# Reading the interface of a nanobody and a phage tail assembly protein

The target is a phage tail assembly protein from Bartonella, or possibly one domain of it.

Target sequence: MAEKIEPVTVKLSEPITVNGKTYTEITFTRKLKGKDMLAMDAVKGEMHQQYALLASLLDVPIPVISEINVDDLAAVMEAAAPFLGKFAQQAQKKPAENQPANSSTL

Its site is mostly helical. Met37, Met40, Met47, Leu53, Leu54, Val70, Ala74, Met77 and Leu84 provide a hydrophobic surface, accompanied by polar Gln50 and acidic Glu46, Asp71 and Glu78.

The binder is a 118-residue nanobody, numbered sequentially along its chain rather than by an antibody scheme.

Starting sequence: EVQLQESGGGLVQAGGSLRLSCAASGSVDLIISTGWYRQAPGKQREVVAVITRSGTLKYVDSVKGRFTISRDNAKNTVYLQMNSLKPEDTAVYYCNVNHMLNILGQEWGKGTLVTVSS

Here is the predicted structure of the unmutated complex.
Amino acid sequence: MAEKIEPVTVKLSEPITVNGKTYTEITFTRKLKGKDMLAMDAVKGEMHQQYALLASLLDVPIPVISEINVDDLAAVMEAAAPFLGKFAQQAQKKPAENQPANSSTL
Amino acid sequence: EVQLQESGGGLVQAGGSLRLSCAASGSVDLIISTGWYRQAPGKQREVVAVITRSGTLKYVDSVKGRFTISRDNAKNTVYLQMNSLKPEDTAVYYCNVNHMLNILGQEWGKGTLVTVSS
């Protein structure tokens, strides 16, 4: 009855190696939790905060994110969207109109 | 960080066409995707079309075959060509970007009104 979110895998165009471990793909398996927001808050810099958030969500060291080439990183960030949910939008001031329910990034 | 300016809205007869433009400035090289959303009076905002950094196009079913999203990288502008317009397409259309510097949020334009009369 709780909806289980399906994992999403993004294949990297170039393998990366961090601390002796090689990554050829990135897989999201869980939705955002409060601990991921704490990881983001623990670092300084706009881009560094995005990397810390992703690294926490993916349970990998931050260098794994920073070694991904920019085009692959964009694909990873796009794939992250369902797993980030409406958490950040609940924190925004409401604009003049309603937000789409948890829908539909088609 | 990114500023969005929509244009091209207006009043059009059913069956007609409009082309919306979304010009972006600022940190445009860090855009993950650009999309068009719309909100009809009394309804929730809904996604219409999205173009990703890699060029993948996505559409809501109700506009497939009638609307085309495209991008001109030299002008940092994303277009929505709307053909065969119907009264139910009447809405305020918003441009939006997902940006690498704030993946939890979205940057929205101010919107452009499209009215399709019978």

Every structure and outcome described here is computed, not measured. Each step makes one swap in the parent, meaning the best design so far, and is judged against it.

## Step 1: Y59R

If the Y59R variant were made, would it lose grip on the target?

Prediction: Yes, its grip would loosen sharply. Tyr59, in the binder's CDR2, has no consistent contact with the target, yet with arginine there the binder cannot be placed reliably. The contacts do not explain this loss.

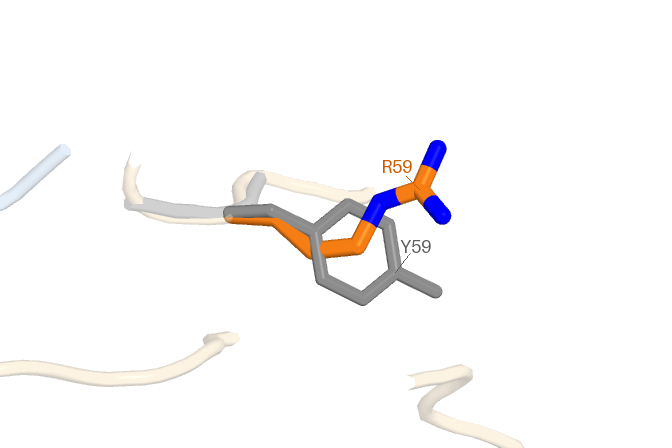
Y59R overlaid on the parent's pose, with the old side chain gray and the new one orange; target residues, blue in the close-ups, are too distant to appear here. Dashes in these pictures mark polar contacts in a single prediction; the text goes by what most predictions agree on, which may be fewer bonds.

## Step 2: L104A

Is L104A deleterious to binding of the target?

Prediction: Yes, strongly deleterious. Leu104 in CDR3 nestles against the target's Met37, Met40, Leu53 and Leu84, whereas the alanine variant has no convincing binding mode. A lone methyl group is probably too small to cover this greasy patch.

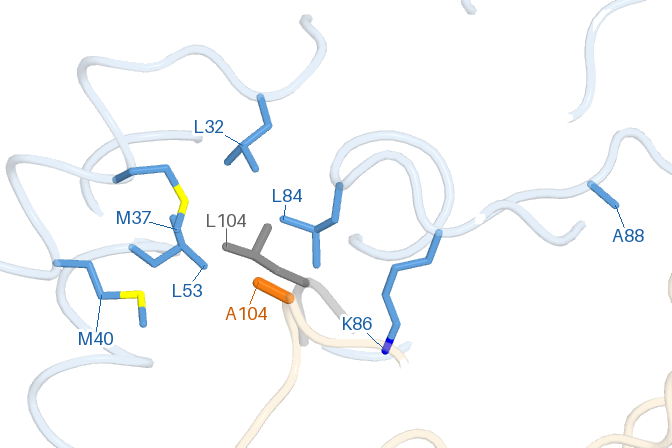
L104A among target residues including Met37, Met40, Leu53 and Leu84.

## Step 3: R53M

Does R53M turn this nanobody into a better or a worse binder?

Prediction: A much worse binder. Arg53 in CDR2 forms a salt bridge with the target's Asp71 and rests on its Ala74. With methionine, the docking becomes uncertain. Methionine is long and flexible but uncharged, which suggests that the charge pairing matters.

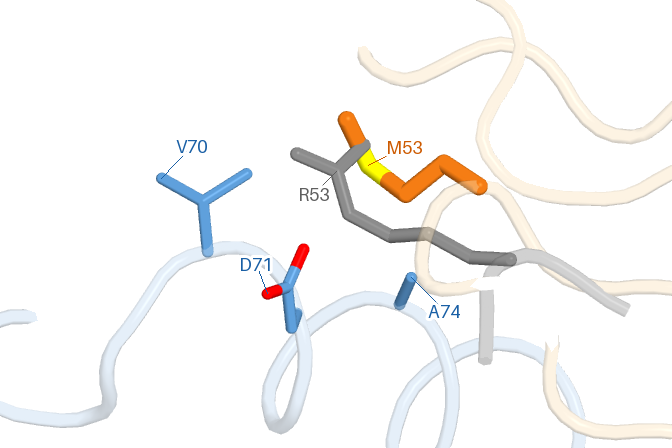
R53M beside target residues Val70, Asp71 and Ala74.

## Step 4: M100E

Does M100E compromise binding?

Prediction: Yes, binding is severely compromised. Met100 in CDR3 lies against the target's Met47, Val70, Ala74 and Met77, and no dependable complex emerges with glutamate. Burying a carboxylate among these nonpolar groups would likely strip away its water without supplying a partner.

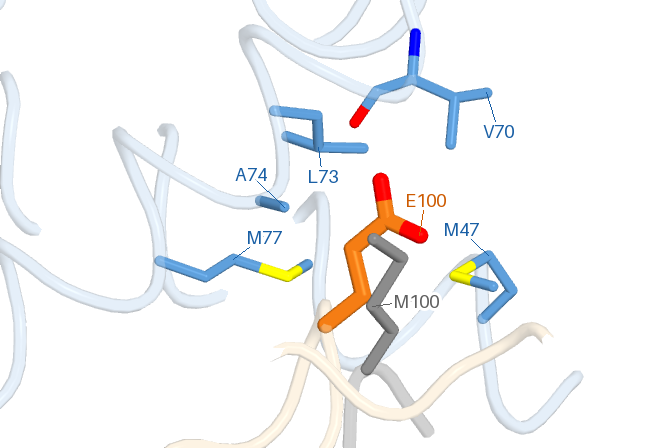
M100E overlaid on the parent's pose, with target Met47, Val70, Leu73, Ala74 and Met77.

## Step 5: L104I

Would the L104I variant lose grip on the target?

Prediction: Yes, its grip would loosen. The binder's Ile104 still meets the target's Met37, Met40 and Leu53, but trades Leu84 for Ala88 as the pose shifts. Isoleucine matches leucine in size but branches nearer the backbone. Taken with the alanine result, this suggests that the patch needs both bulk and a particular shape.

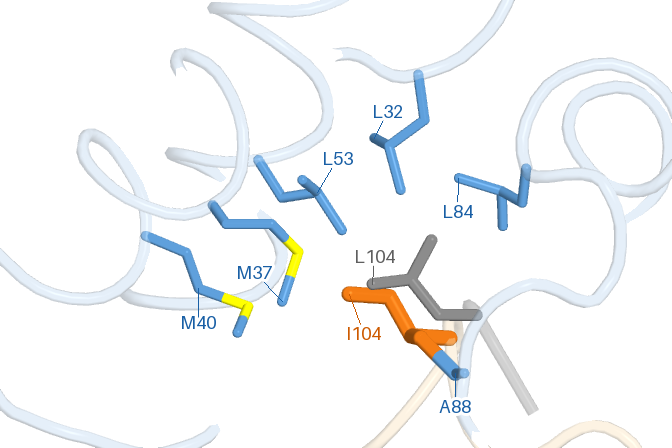
L104I with target Leu32, Met37, Met40, Leu53, Leu84 and Ala88.

## Step 6: I32T

Is I32T deleterious to binding?

Prediction: Yes, highly deleterious. Ile32 in CDR1 presses against the target's Met77 and Glu78, while the threonine variant finds no well-defined fit. Threonine keeps the branching but is smaller and more polar, so it plausibly makes a poorer neighbour for the methionine.

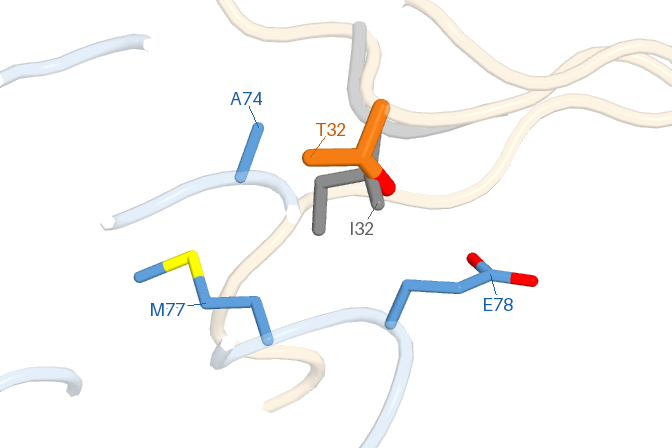
I32T overlaid on the parent's pose, near target Ala74, Met77 and Glu78.

## Step 7: M100Y

Would you expect M100Y to give a better or a worse binder?

Prediction: A far worse binder. Tyrosine replaces the CDR3 methionine that fits among the target's Met47, Val70, Ala74 and Met77, leaving the binder's placement in doubt. Since both a charge and a rigid ring fare badly, this spot seems to prefer a slim, flexible, nonpolar chain.

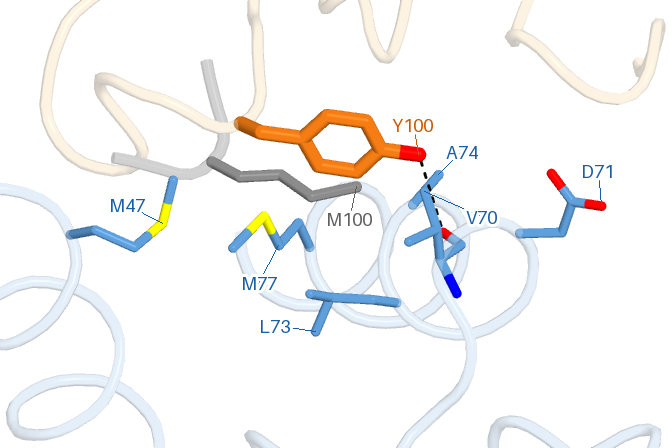
M100Y among target residues including Met47, Val70, Ala74 and Met77.

## Step 8: L101P

Can you tell whether L101P compromises binding?

Prediction: Yes, binding is badly compromised. Leu101 in CDR3 leans on the target's Glu46 and Met47, and its backbone hydrogen-bonds to the target's Gln50. The proline variant yields no trustworthy arrangement. Proline lacks an amide hydrogen and restricts the backbone, so it may disrupt that bond or the loop's shape.

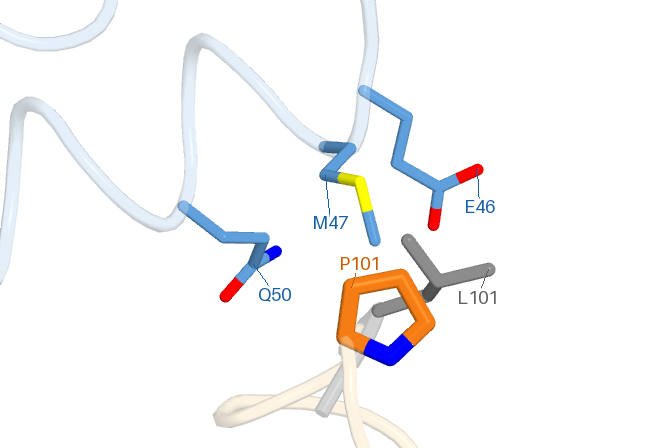
L101P beside target Glu46, Met47 and Gln50.

## Step 9: L101N

If the L101N variant were made, would its grip loosen?

Prediction: No, its grip stays about the same. The binder's Asn101 keeps the backbone bond to the target's Gln50 but gives up leucine's packing against Glu46 and Met47. The pose moves, and the binder's Leu30 also leaves the target's Met47. The backbone apparently matters more here than a greasy side chain. With no gain, the starting design remains the parent.

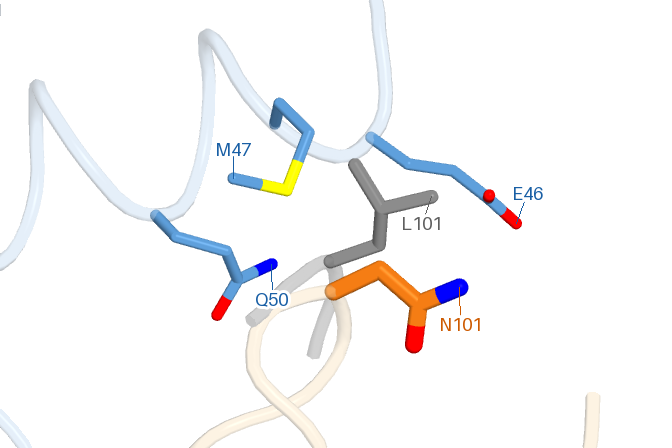
L101N beside target Glu46, Met47 and Gln50.

## Step 10: Q106M

Is Q106M deleterious to binding of the target?

Prediction: Yes, very much so. Gln106 in CDR3 makes no lasting contact with the target, yet exchanging its polar amide for methionine leaves no credible docking. No lost contact accounts for the result.

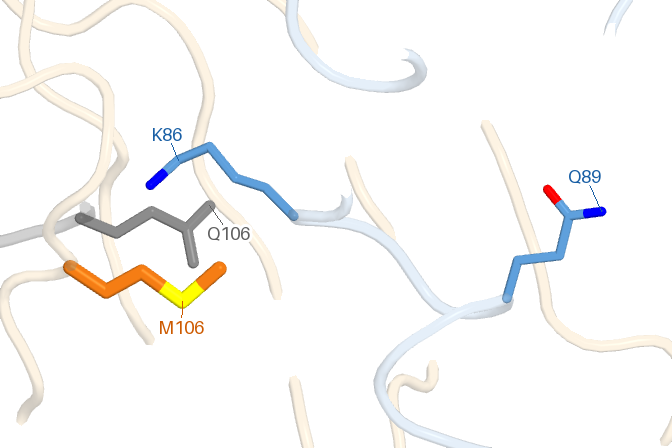
Q106M near target Lys86 and Gln89.

## Step 11: G105W

Does G105W make this a better or a worse binder?

Prediction: A much worse binder. Gly105 in CDR3 has no regular partner on the target, and the tryptophan variant cannot be positioned with confidence. The contacts offer no explanation, though glycine's small size and backbone freedom may help seat the neighbouring Leu104.

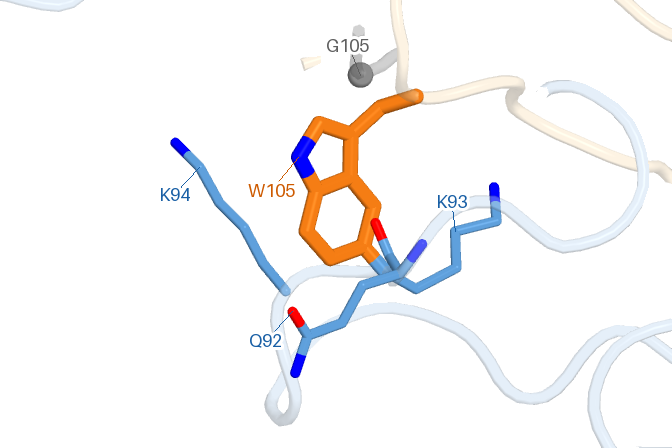
G105W near target Gln92, Lys93 and Lys94.

## Step 12: L101Q

Does L101Q compromise binding?

Prediction: It doesn't; it strengthens it. Like leucine, the binder's Gln101 lies against the target's Glu46 and Met47 and keeps the backbone bond to Gln50, but it adds a hydrogen bond to Glu46. The pose adjusts, and the binder's Leu30 loses touch with the target's Met47.

Glutamine is one methylene longer than asparagine, which probably lets it both pack and reach the carboxylate, without proline's backbone constraint. This variant becomes the parent.

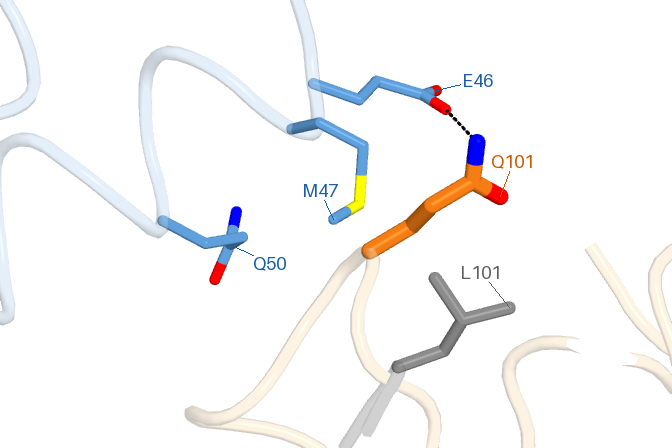
L101Q beside target Glu46, Met47 and Gln50.

## Step 13: S33N

Would adding S33N cost the binder any grip?

Prediction: No, its grip stays roughly level. Ser33 in CDR1 has no persistent target contact, and Asn33 only grazes the target's Glu78 in a shifted pose. So light a touch seems to add little, and the swap is not carried forward.

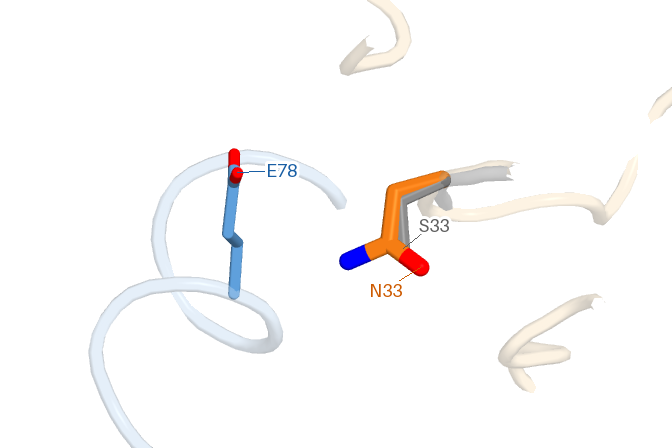
S33N near target Glu78, with the parent overlaid on the new pose.

## Step 14: N102Y

Is N102Y deleterious to binding?

Prediction: Yes, severely deleterious. Asn102 in CDR3 merely brushes the target's Gln50, but with tyrosine no reliable complex appears. That faint contact hardly explains so large a loss. Perhaps the ring disturbs the loop between the binder's Gln101 and Ile103, whose backbones both bond to the target's Gln50.

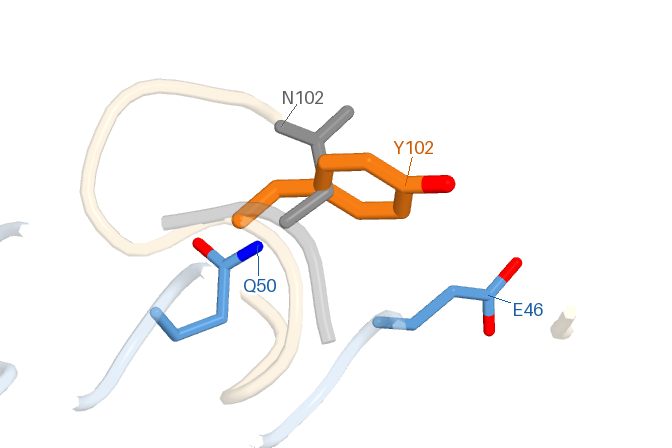
N102Y overlaid on the parent's pose, near target Glu46 and Gln50.

## Step 15: T52N

Would you judge the T52N variant a better or a worse binder?

Prediction: A better binder. Thr52 in CDR2 rests against the target's Glu78. Asn52 keeps that contact and adds a hydrogen bond to the same residue as the pose shifts. Its amide donor extends farther than threonine's hydroxyl, which may bring the carboxylate within reach. The swap joins L101Q in the parent.

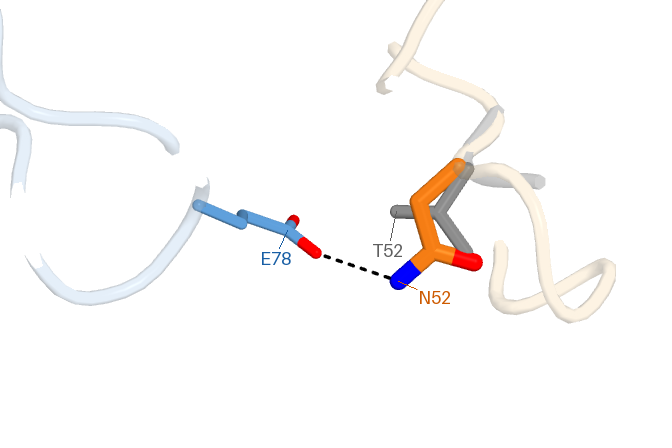
T52N beside target Glu78, with the previous parent overlaid on the new pose.

## Step 16: G105P

Can you tell whether G105P compromises binding?

Prediction: Yes, binding is heavily compromised. In this parent, Gly105 of CDR3 just skims the target's Gln90, and proline leaves the binding mode unresolved. As with tryptophan, the loss may reflect a loop shape that glycine adopts more easily. The parent is kept.

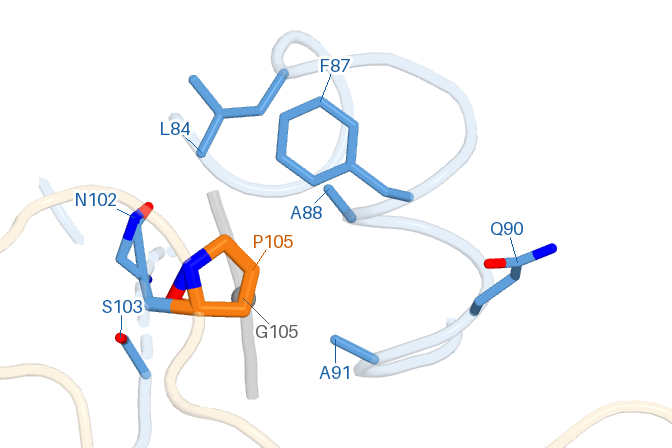
G105P with target residues including Leu84, Phe87, Ala88, Gln90 and Ala91.

## The resulting design

The best design overall is T52N/L101Q. It is predicted to bind far better than the start, although its modelled interface is only moderately confident.

Final sequence: EVQLQESGGGLVQAGGSLRLSCAASGSVDLIISTGWYRQAPGKQREVVAVINRSGTLKYVDSVKGRFTISRDNAKNTVYLQMNSLKPEDTAVYYCNVNHMQNILGQEWGKGTLVTVSS

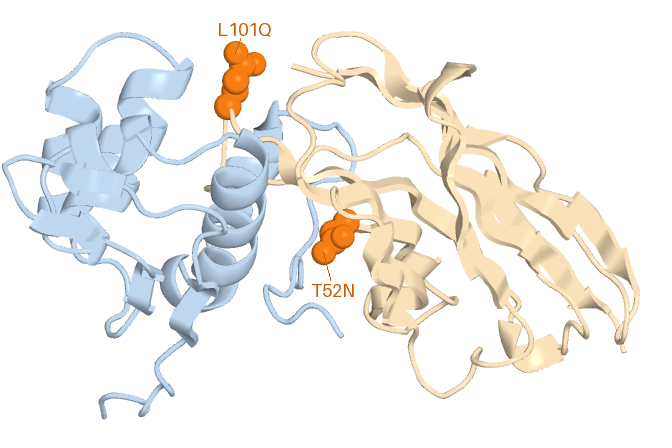
The whole final complex, with the target pale blue, the binder pale orange and the T52N/L101Q side chains as orange spheres.

## What this target wants

The predictions favor a closely fitted hydrophobic core on the binder: flexible methionine at 100, leucine at 104 and isoleucine at 32. The binder's Ile103 also meets the target's Leu53, Leu54, Met77 and Leu84, and its Val47 and Lys58 touch the target's Leu106, though no swap tests these three positions.

Around that core, they favor a partner for each of the site's acidic residues. The binder's Arg53 supplies a positive charge for the target's Asp71, while the amides of Asn52 and Gln101 hydrogen-bond to the target's Glu78 and Glu46, respectively. The binder's backbone at 101 and 103 should stay available to the target's Gln50.

They disfavor an acid or an aromatic ring at binder position 100, a smaller or differently branched chain at 104, a small polar residue at 32, loss of charge at 53, proline at 101 and a bulky ring at 102. They also favor keeping the binder's Tyr59, Gly105 and Gln106, where every swap tried is costly even though these residues have little or no contact with the target.